A methionine at the end of a helix, lying against a tryptophan from the binder, marks this site on a MerR family transcriptional regulator from Streptosporangiales. The binder is a nanobody with three binding loops, CDR1 to CDR3. Every complex here is modelled, and every outcome is predicted from those models rather than measured.

Target sequence: MSLPMDDEHAALFTVGQVADMLEVQQAFLRRIDTQQVVSPQRSAGGQRRYSRSEIGRIQQVVTMMDQGMTLPAIRHIIELQHQLAEITRERDELAARLAAHTRGSASDERAGEGGDESSR

Starting nanobody: EVQLLESGGGEVQPGGSLRLSCAASGFAFMWNDVSWYRQAPGKQREWVSTIMFLGITNYAESVKGRFTISRDNAKNTLYLQMSSLRAEDTAVYYCAKETGFGEFSKYPERHTYWGQGTLVTVKP

Here is the predicted structure of the unmutated complex.
Amino acid sequence: MSLPMDDEHAALFTVGQVADMLEVQQAFLRRIDTQQVVSPQRSAGGQRRYSRSEIGRIQQVVTMMDQGMTLPAIRHIIELQHQLAEITRERDELAARLAAHTRGSASDERAGEGGDESSR
Amino acid sequence: EVQLLESGGGEVQPGGSLRLSCAASGFAFMWNDVSWYRQAPGKQREWVSTIMFLGITNYAESVKGRFTISRDNAKNTLYLQMSSLRAEDTAVYYCAKETGFGEFSKYPERHTYWGQGTLVTVKP
Repeated sequence: MSLPMDDEHAALFTVGQVADMLEVQQAFLRRIDTQQVVSPQRSAGGQRRYSRSEIGRIQQVVTMMDQGMTLPAIRHIIELQHQLAEITRERDELAARLAAHTRGSASDERAGEGGDESSR
Repeated sequence: EVQLLESGGGEVQPGGSLRLSCAASGFAFMWNDVSWYRQAPGKQREWVSTIMFLGITNYAESVKGRFTISRDNAKNTLYLQMSSLRAEDTAVYYCAKETGFGEFSKYPERHTYWGQGTLVTVKP
């Protein structure tokens, strides 16, 4: 059984805990939820619960706001980061498949070479 | 309270390497950006490098390609691996934690917590 803390998407942290960890005001966390910049899951009692992944995203928001960016701009940047991550994943999968194909081709070429096929 | 304790400084020949460490406590280390600064004799303290919570690193141009910042969140420790050291790298190196500020922050003004520093001397 995987521990909840090992799953970066498990919603374990309260708004108070996140505010203390990141040294931000709770009102800020509620505002970025309301504006759909970072929107956590809710517990059965309706309380916000944040995952480690979402805390990381909130820190990115804090950094960008410190640099003078507006929340709409930050939301757009976060969407682009998601798209880049997907493209990178696809790129890595294709590279791995190409590497496996190249090894198979090298093995076939070597097998032919071993049979002294140069005279044929 | 925030505490930052540097170690690993010493004397080294030009071209040499050193690894600095900073033991951190009193704040949620893994969720905060941490930095190295340095101050050479008679000069102002200058920024060297920052590692963000997500592992994104930034470097001053003067050290890019020679210094590597890293962190170990399990040990609450920040590192600076210095290589290809030059005489101009001679300085007291400081570990630092800077707060945010303003309406989103718990702090009304930006504040920087500093360690005591560790001396790095690169011989001529």

Numbering runs sequentially along each chain, not by an antibody scheme. Each step changes the nanobody, starting from the best design so far, and is judged against that design.

## Step 1: Position 32

What does Asn32Tyr do in CDR1?

Prediction: Predicted affinity falls, so asparagine stays. Asn32 only grazes target Met21 and Glu23. With tyrosine, the nanobody has no reliable placement, which suggests the large ring fits poorly here.

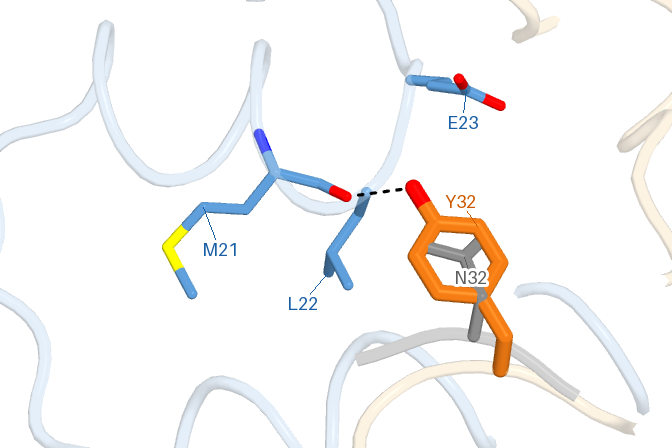
Asn32Tyr beside target Met21, Leu22 and Glu23, with the old side chain gray, the new one orange and the target's residues blue. Each close-up shows one of several predicted models, with close polar atoms joined by dashes; some don't hold up in repeat predictions, and the text doesn't count them.

## Step 2: Position 32

How does Asn32His fare at the same spot?

Prediction: It is a far better predicted binder and is carried forward. His32 hydrogen-bonds to the backbone of target Met21 and rests against Leu22 and Glu23. A compact polar ring seems to fill space that asparagine leaves open. Binder Trp31 also gains a backbone hydrogen bond to target Gln59, while binder Met52 leaves target Thr63 and binder Glu103 loses its bond to target Gln25.

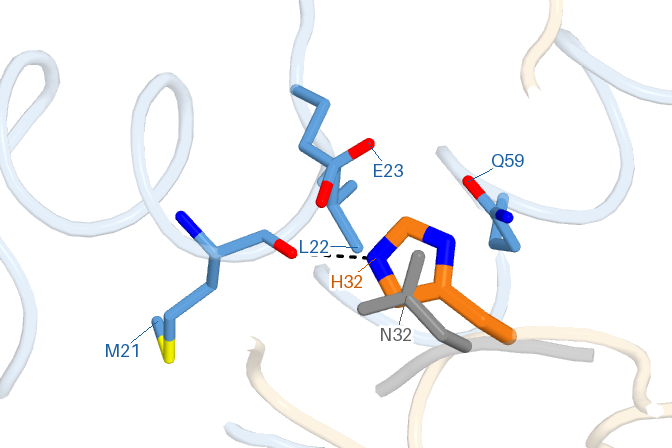
Asn32His with target Met21, Leu22, Glu23 and Gln59.

## Step 3: Positions 32 and 101

What follows from His32Trp/Phe101Met?

Prediction: Predicted affinity falls sharply, and neither change is kept. No dependable complex emerges. Phe101 in CDR3 only brushes target Asp66, so replacing the well-fitted histidine with a bulkier ring is the likelier cause, though the pair cannot prove it.

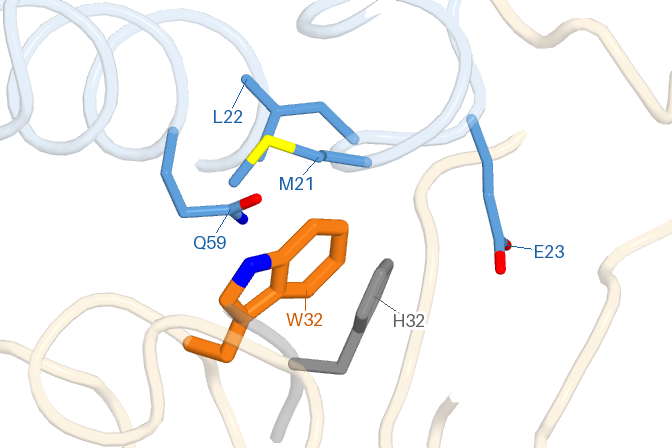
His32Trp near target Met21, Leu22, Glu23 and Gln59.

## Step 4: Position 105

How does CDR3 respond to Ser105Tyr?

Prediction: The variant is a far poorer predicted binder. Ser105 makes a backbone hydrogen bond to Gln25 in a target loop. With tyrosine the binding mode is uncertain, perhaps because the ring disturbs that close approach.

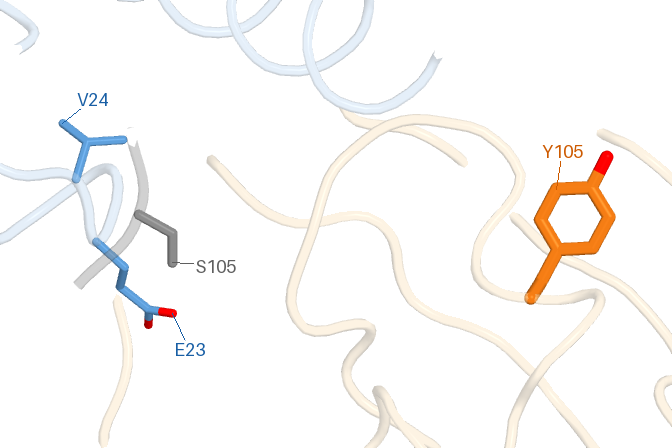
Ser105Tyr laid onto the earlier design's pose, beside target Glu23 and Val24.

## Step 5: Position 31

What is the effect of Trp31Ser in CDR1?

Prediction: Predicted affinity falls steeply. Trp31 spreads across target Met21, Leu22, Ile55 and Gly56, a largely nonpolar patch. Serine is presumably too small and polar to cover it, and the nanobody finds no convincing position.

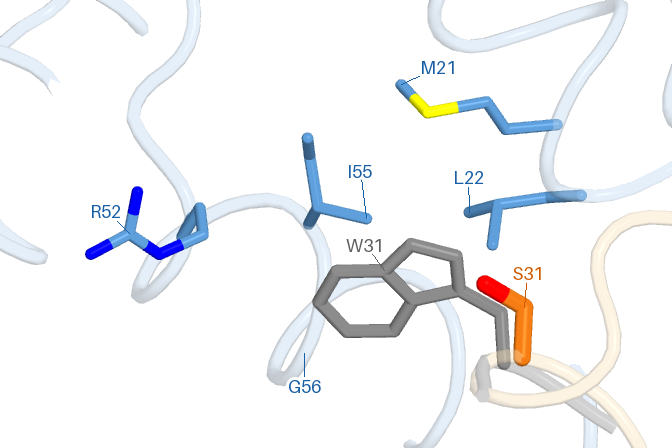
Trp31Ser laid onto the earlier design's pose, with target Met21, Leu22, Arg52, Ile55 and Gly56.

## Step 6: Position 110

What happens with Arg110Trp in CDR3?

Prediction: This is a much poorer predicted binder. Arg110 forms a salt bridge with target Asp66, which neutral tryptophan cannot reproduce. The variant cannot be placed with confidence, and lost charge, added bulk or both may be responsible.

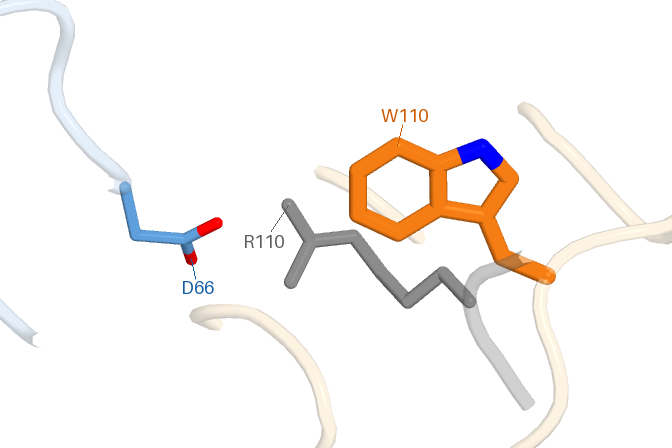
Arg110Trp laid onto the earlier design's pose, near target Asp66.

## Step 7: Positions 30 and 54

How does Met30Glu/Leu54Gln compare?

Prediction: Predicted affinity rises, and both changes are kept. In CDR1, Met30 has no steady partner, whereas Glu30 forms a salt bridge with target Arg52, which binder Trp31 now also touches. In CDR2, Gln54 gives up leucine's contact with target Gln60. The new charge pair is a plausible cause, but neither change is tested alone.

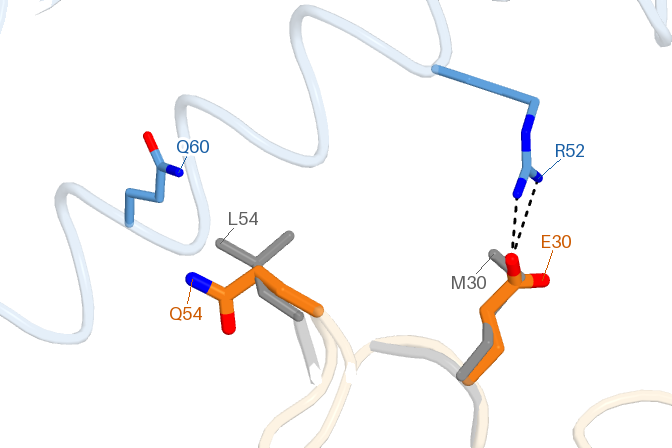
Met30Glu/Leu54Gln with target Arg52 and Gln60.

## Step 8: Position 31

What does a different aromatic ring, Trp31Phe, do?

Prediction: It gives a poorer predicted binder, so tryptophan stays. Phenylalanine still meets target Met21, Leu22 and Ile55, but loses Arg52, Gly56 and the backbone hydrogen bond to Gln59. Together with the serine result, this suggests the patch needs tryptophan's full breadth.

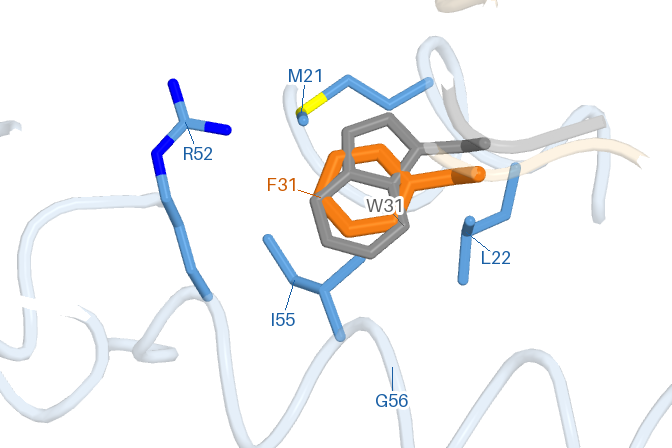
Trp31Phe among target Met21, Leu22, Arg52, Ile55 and Gly56.

## Step 9: Positions 52 and 100

What comes of Met52Ser/Gly100Lys?

Prediction: The pair makes a better predicted binder and becomes the best design so far. In CDR3, Gly100 scarcely reaches target Asp66, while Lys100 lies along Val62, Thr63 and Asp66 on that helix. Position 52 in CDR2 has no steady contact before or after. Binder Gln54 now meets target Gln60, and binder Glu103 settles against target Arg31 and Met65. Either change could contribute.

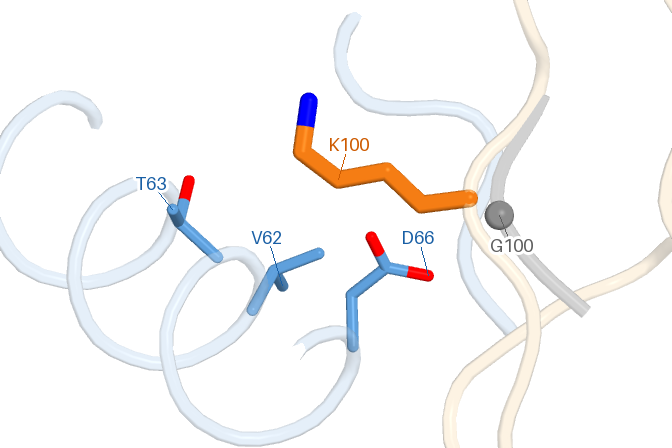
Gly100Lys beside target Val62, Thr63 and Asp66.

## Step 10: Position 100

What if Lys100Ala shortens that side chain?

Prediction: Predicted affinity is about unchanged, and lysine stays. Alanine keeps contact with target Asp66 but not Val62 or Thr63, and binder Glu103 and Arg110 lose some contacts too. Lysine's length and charge therefore seem unnecessary for the previous gain.

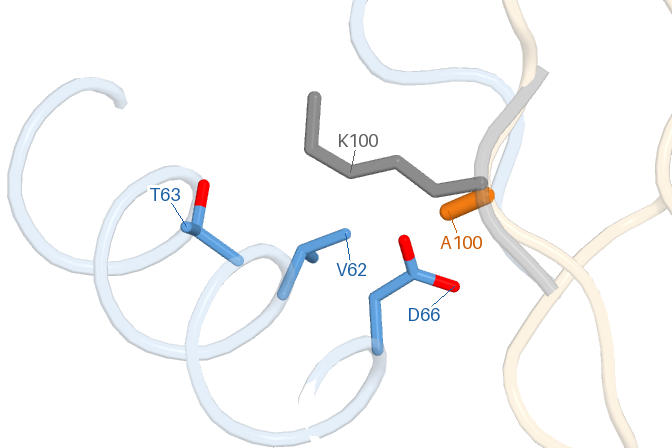
Lys100Ala beside target Val62, Thr63 and Asp66.

## Step 11: Position 97

How does Lys97His in CDR3 fare?

Prediction: It is a comparable predicted binder and is not adopted. A salt bridge with target Glu23 becomes a hydrogen bond, so a polar partner may be enough here.

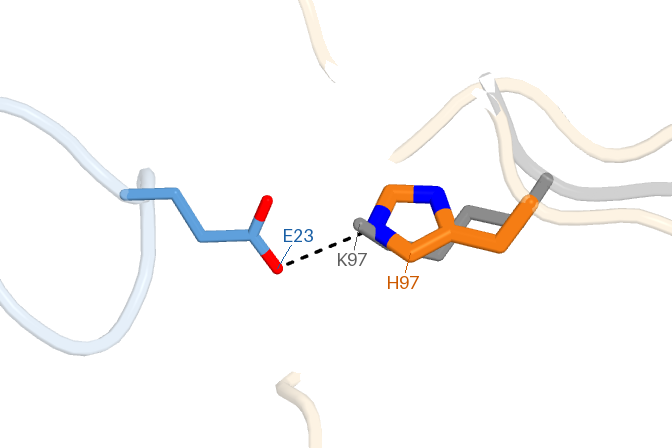
Lys97His with target Glu23.

## Step 12: Position 107

What does Tyr107His do in CDR3?

Prediction: Predicted affinity holds level, and tyrosine stays. Both rings lean on target Glu23 and hydrogen-bond to it, apparently doing the same job.

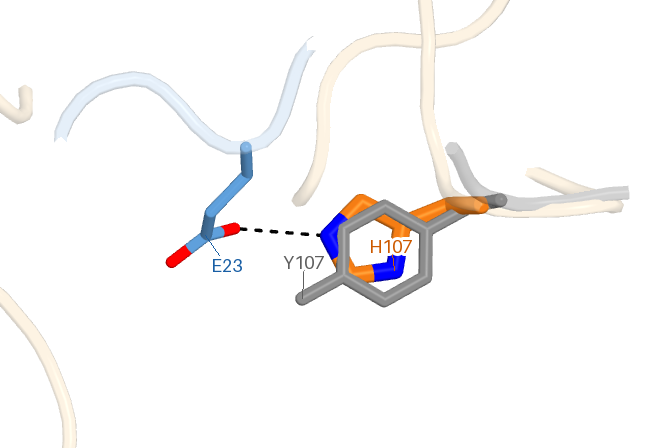
Tyr107His with target Glu23.

## Step 13: Positions 53 and 105

What results from Phe53Trp/Ser105Arg?

Prediction: Predicted affinity hardly moves, and neither change is kept. In CDR2, Trp53 retains target Gln59 and Gln60, loses Gly56 and adds a hydrogen bond to Thr63. Binder Arg105 and Lys100 both gain salt bridges with target Asp66, but binder Trp31, Gln54 and Lys100 each lose some packing. Gains and losses may cancel.

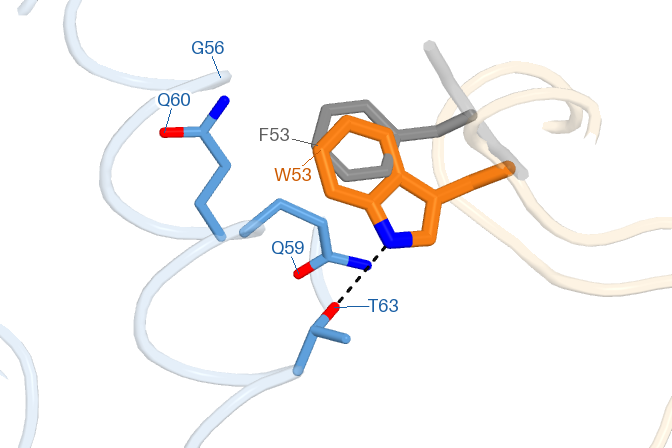
Phe53Trp with target Gly56, Gln59, Gln60 and Thr63.

## Step 14: Positions 53 and 106

How do the shorter side chains of Phe53Val/Lys106Thr compare?

Prediction: The result is a similar predicted binder, so the pair is set aside. Valine touches only target Gln59. In CDR3, Thr106 loses the salt bridge with target Asp20, but keeps the backbone pairing with target Glu23, adds another hydrogen bond there and contacts neighbouring Val24 and Gln25, possibly making up the difference.

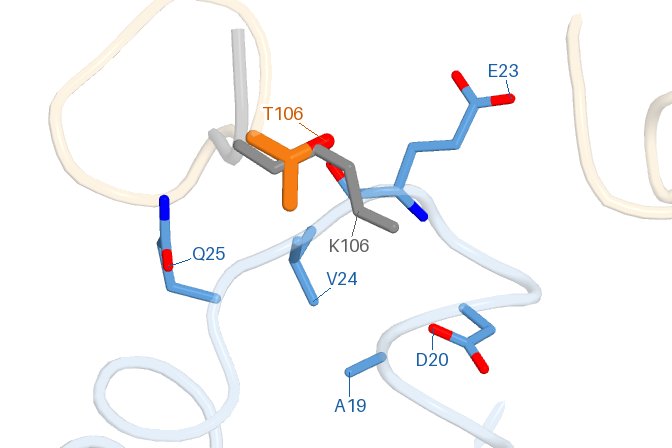
Lys106Thr with target Ala19, Asp20, Glu23, Val24 and Gln25.

## Step 15: Position 101

What does the added hydroxyl of Phe101Tyr do?

Prediction: Predicted affinity stays much the same, and phenylalanine remains. Either residue makes a backbone hydrogen bond to target Asp66, and the hydroxyl finds no partner on the target.

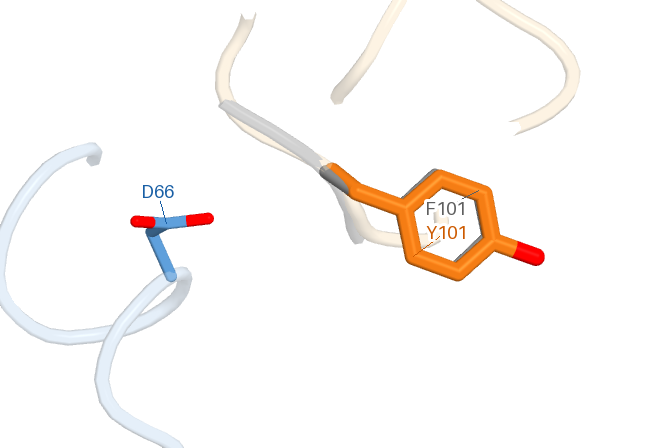
Phe101Tyr near target Asp66.

## Step 16: Position 27

What is the effect of Phe27Trp in CDR1?

Prediction: The two are similar predicted binders, so Phe27 stays. Both rings merely skim target Glu23, which suggests a peripheral position.

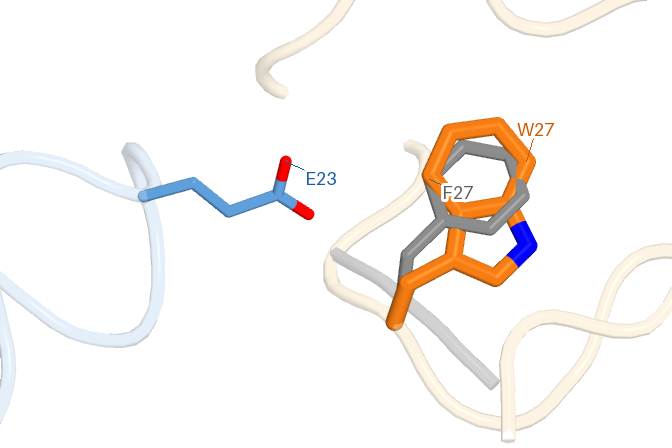
Phe27Trp near target Glu23.

## Step 17: Positions 28 and 105

How does Ala28Trp/Ser105Asp fare?

Prediction: Predicted affinity falls, and the pair is dropped. In CDR1, Trp28 keeps alanine's contact with target Met21 and adds a hydrogen bond to Asp20. Binder Asp105 retains the bond to target Gln25, but binder Phe53, Phe101 and Glu103 each lose a contact. A negative charge may sit badly near the target's acidic residues, though either change could be at fault.

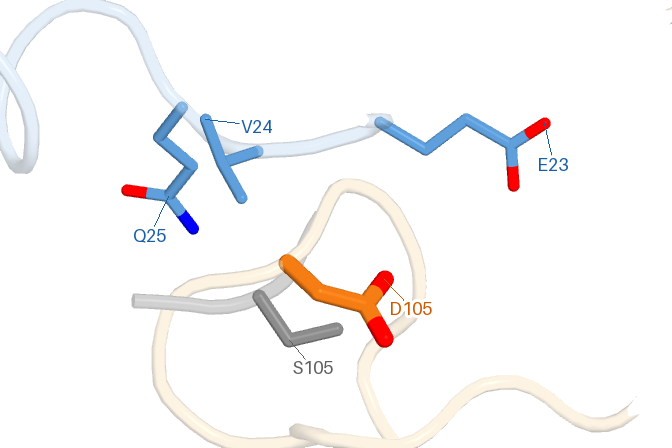
Ser105Asp beside target Glu23, Val24 and Gln25.

## Step 18: Position 105

What does Ser105Arg do alone?

Prediction: It yields a poorer predicted binder, and serine stays. Arginine keeps the bond to target Gln25 and adds a salt bridge with Asp66. However, binder Lys100 comes away from target Val62 and Thr63, and binder Phe101 loses its bond to target Asp66. The long side chain may unsettle its neighbours, a cost that Phe53Trp appears to offset in step 13.

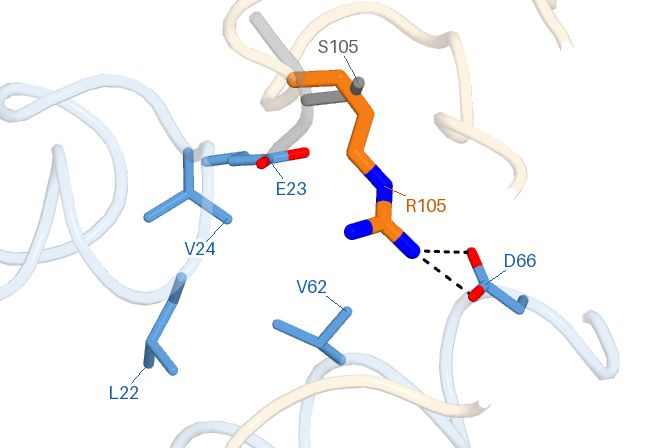
Ser105Arg with target Leu22, Glu23, Val24, Val62 and Asp66.

## What the target wants

The best design overall comes from step 9. It carries Met30Glu/Asn32His/Met52Ser/Leu54Gln/Gly100Lys and is a far better predicted binder than the start, with a confidently modelled interface.

Final nanobody: EVQLLESGGGEVQPGGSLRLSCAASGFAFEWHDVSWYRQAPGKQREWVSTISFQGITNYAESVKGRFTISRDNAKNTLYLQMSSLRAEDTAVYYCAKETKFGEFSKYPERHTYWGQGTLVTVKP

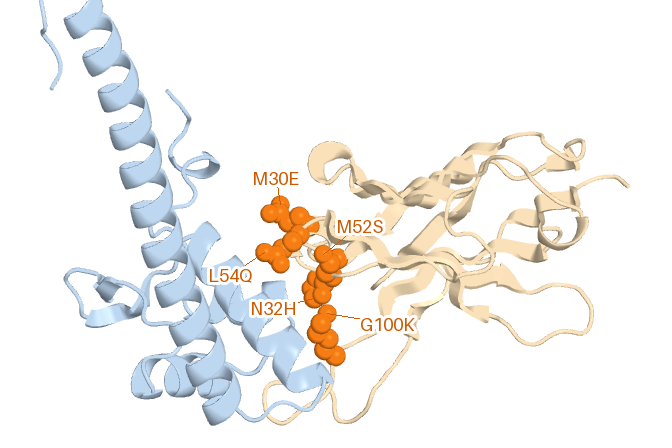
The whole final complex, target pale blue and binder pale orange, with side chains that differ from the start as orange spheres.

In CDR1, the predictions favor tryptophan at 31 to cover the patch around target Met21, and histidine at 32 to hydrogen-bond to that methionine's backbone. Glutamate at 30, facing target Arg52, is favored together with glutamine at 54.

In CDR3, they favor a small serine at 105 beside the target loop and arginine at 110 opposite target Asp66. Binder Phe104 lies against target Phe28, Val62, Met65 and Asp66, and binder Glu103 pairs with target Arg31, though neither position is varied. Serine at 52 and lysine at 100 help as a pair, with alanine serving about equally at 100. Positions 27, 97, 101 and 107 tolerate the alternatives tried.

The predictions argue against shrinking residue 31, putting tyrosine or probably tryptophan at 32, placing bulky or charged side chains at 105, and exchanging Arg110 for tryptophan. They also caution against adding a salt bridge at the expense of neighbouring contacts.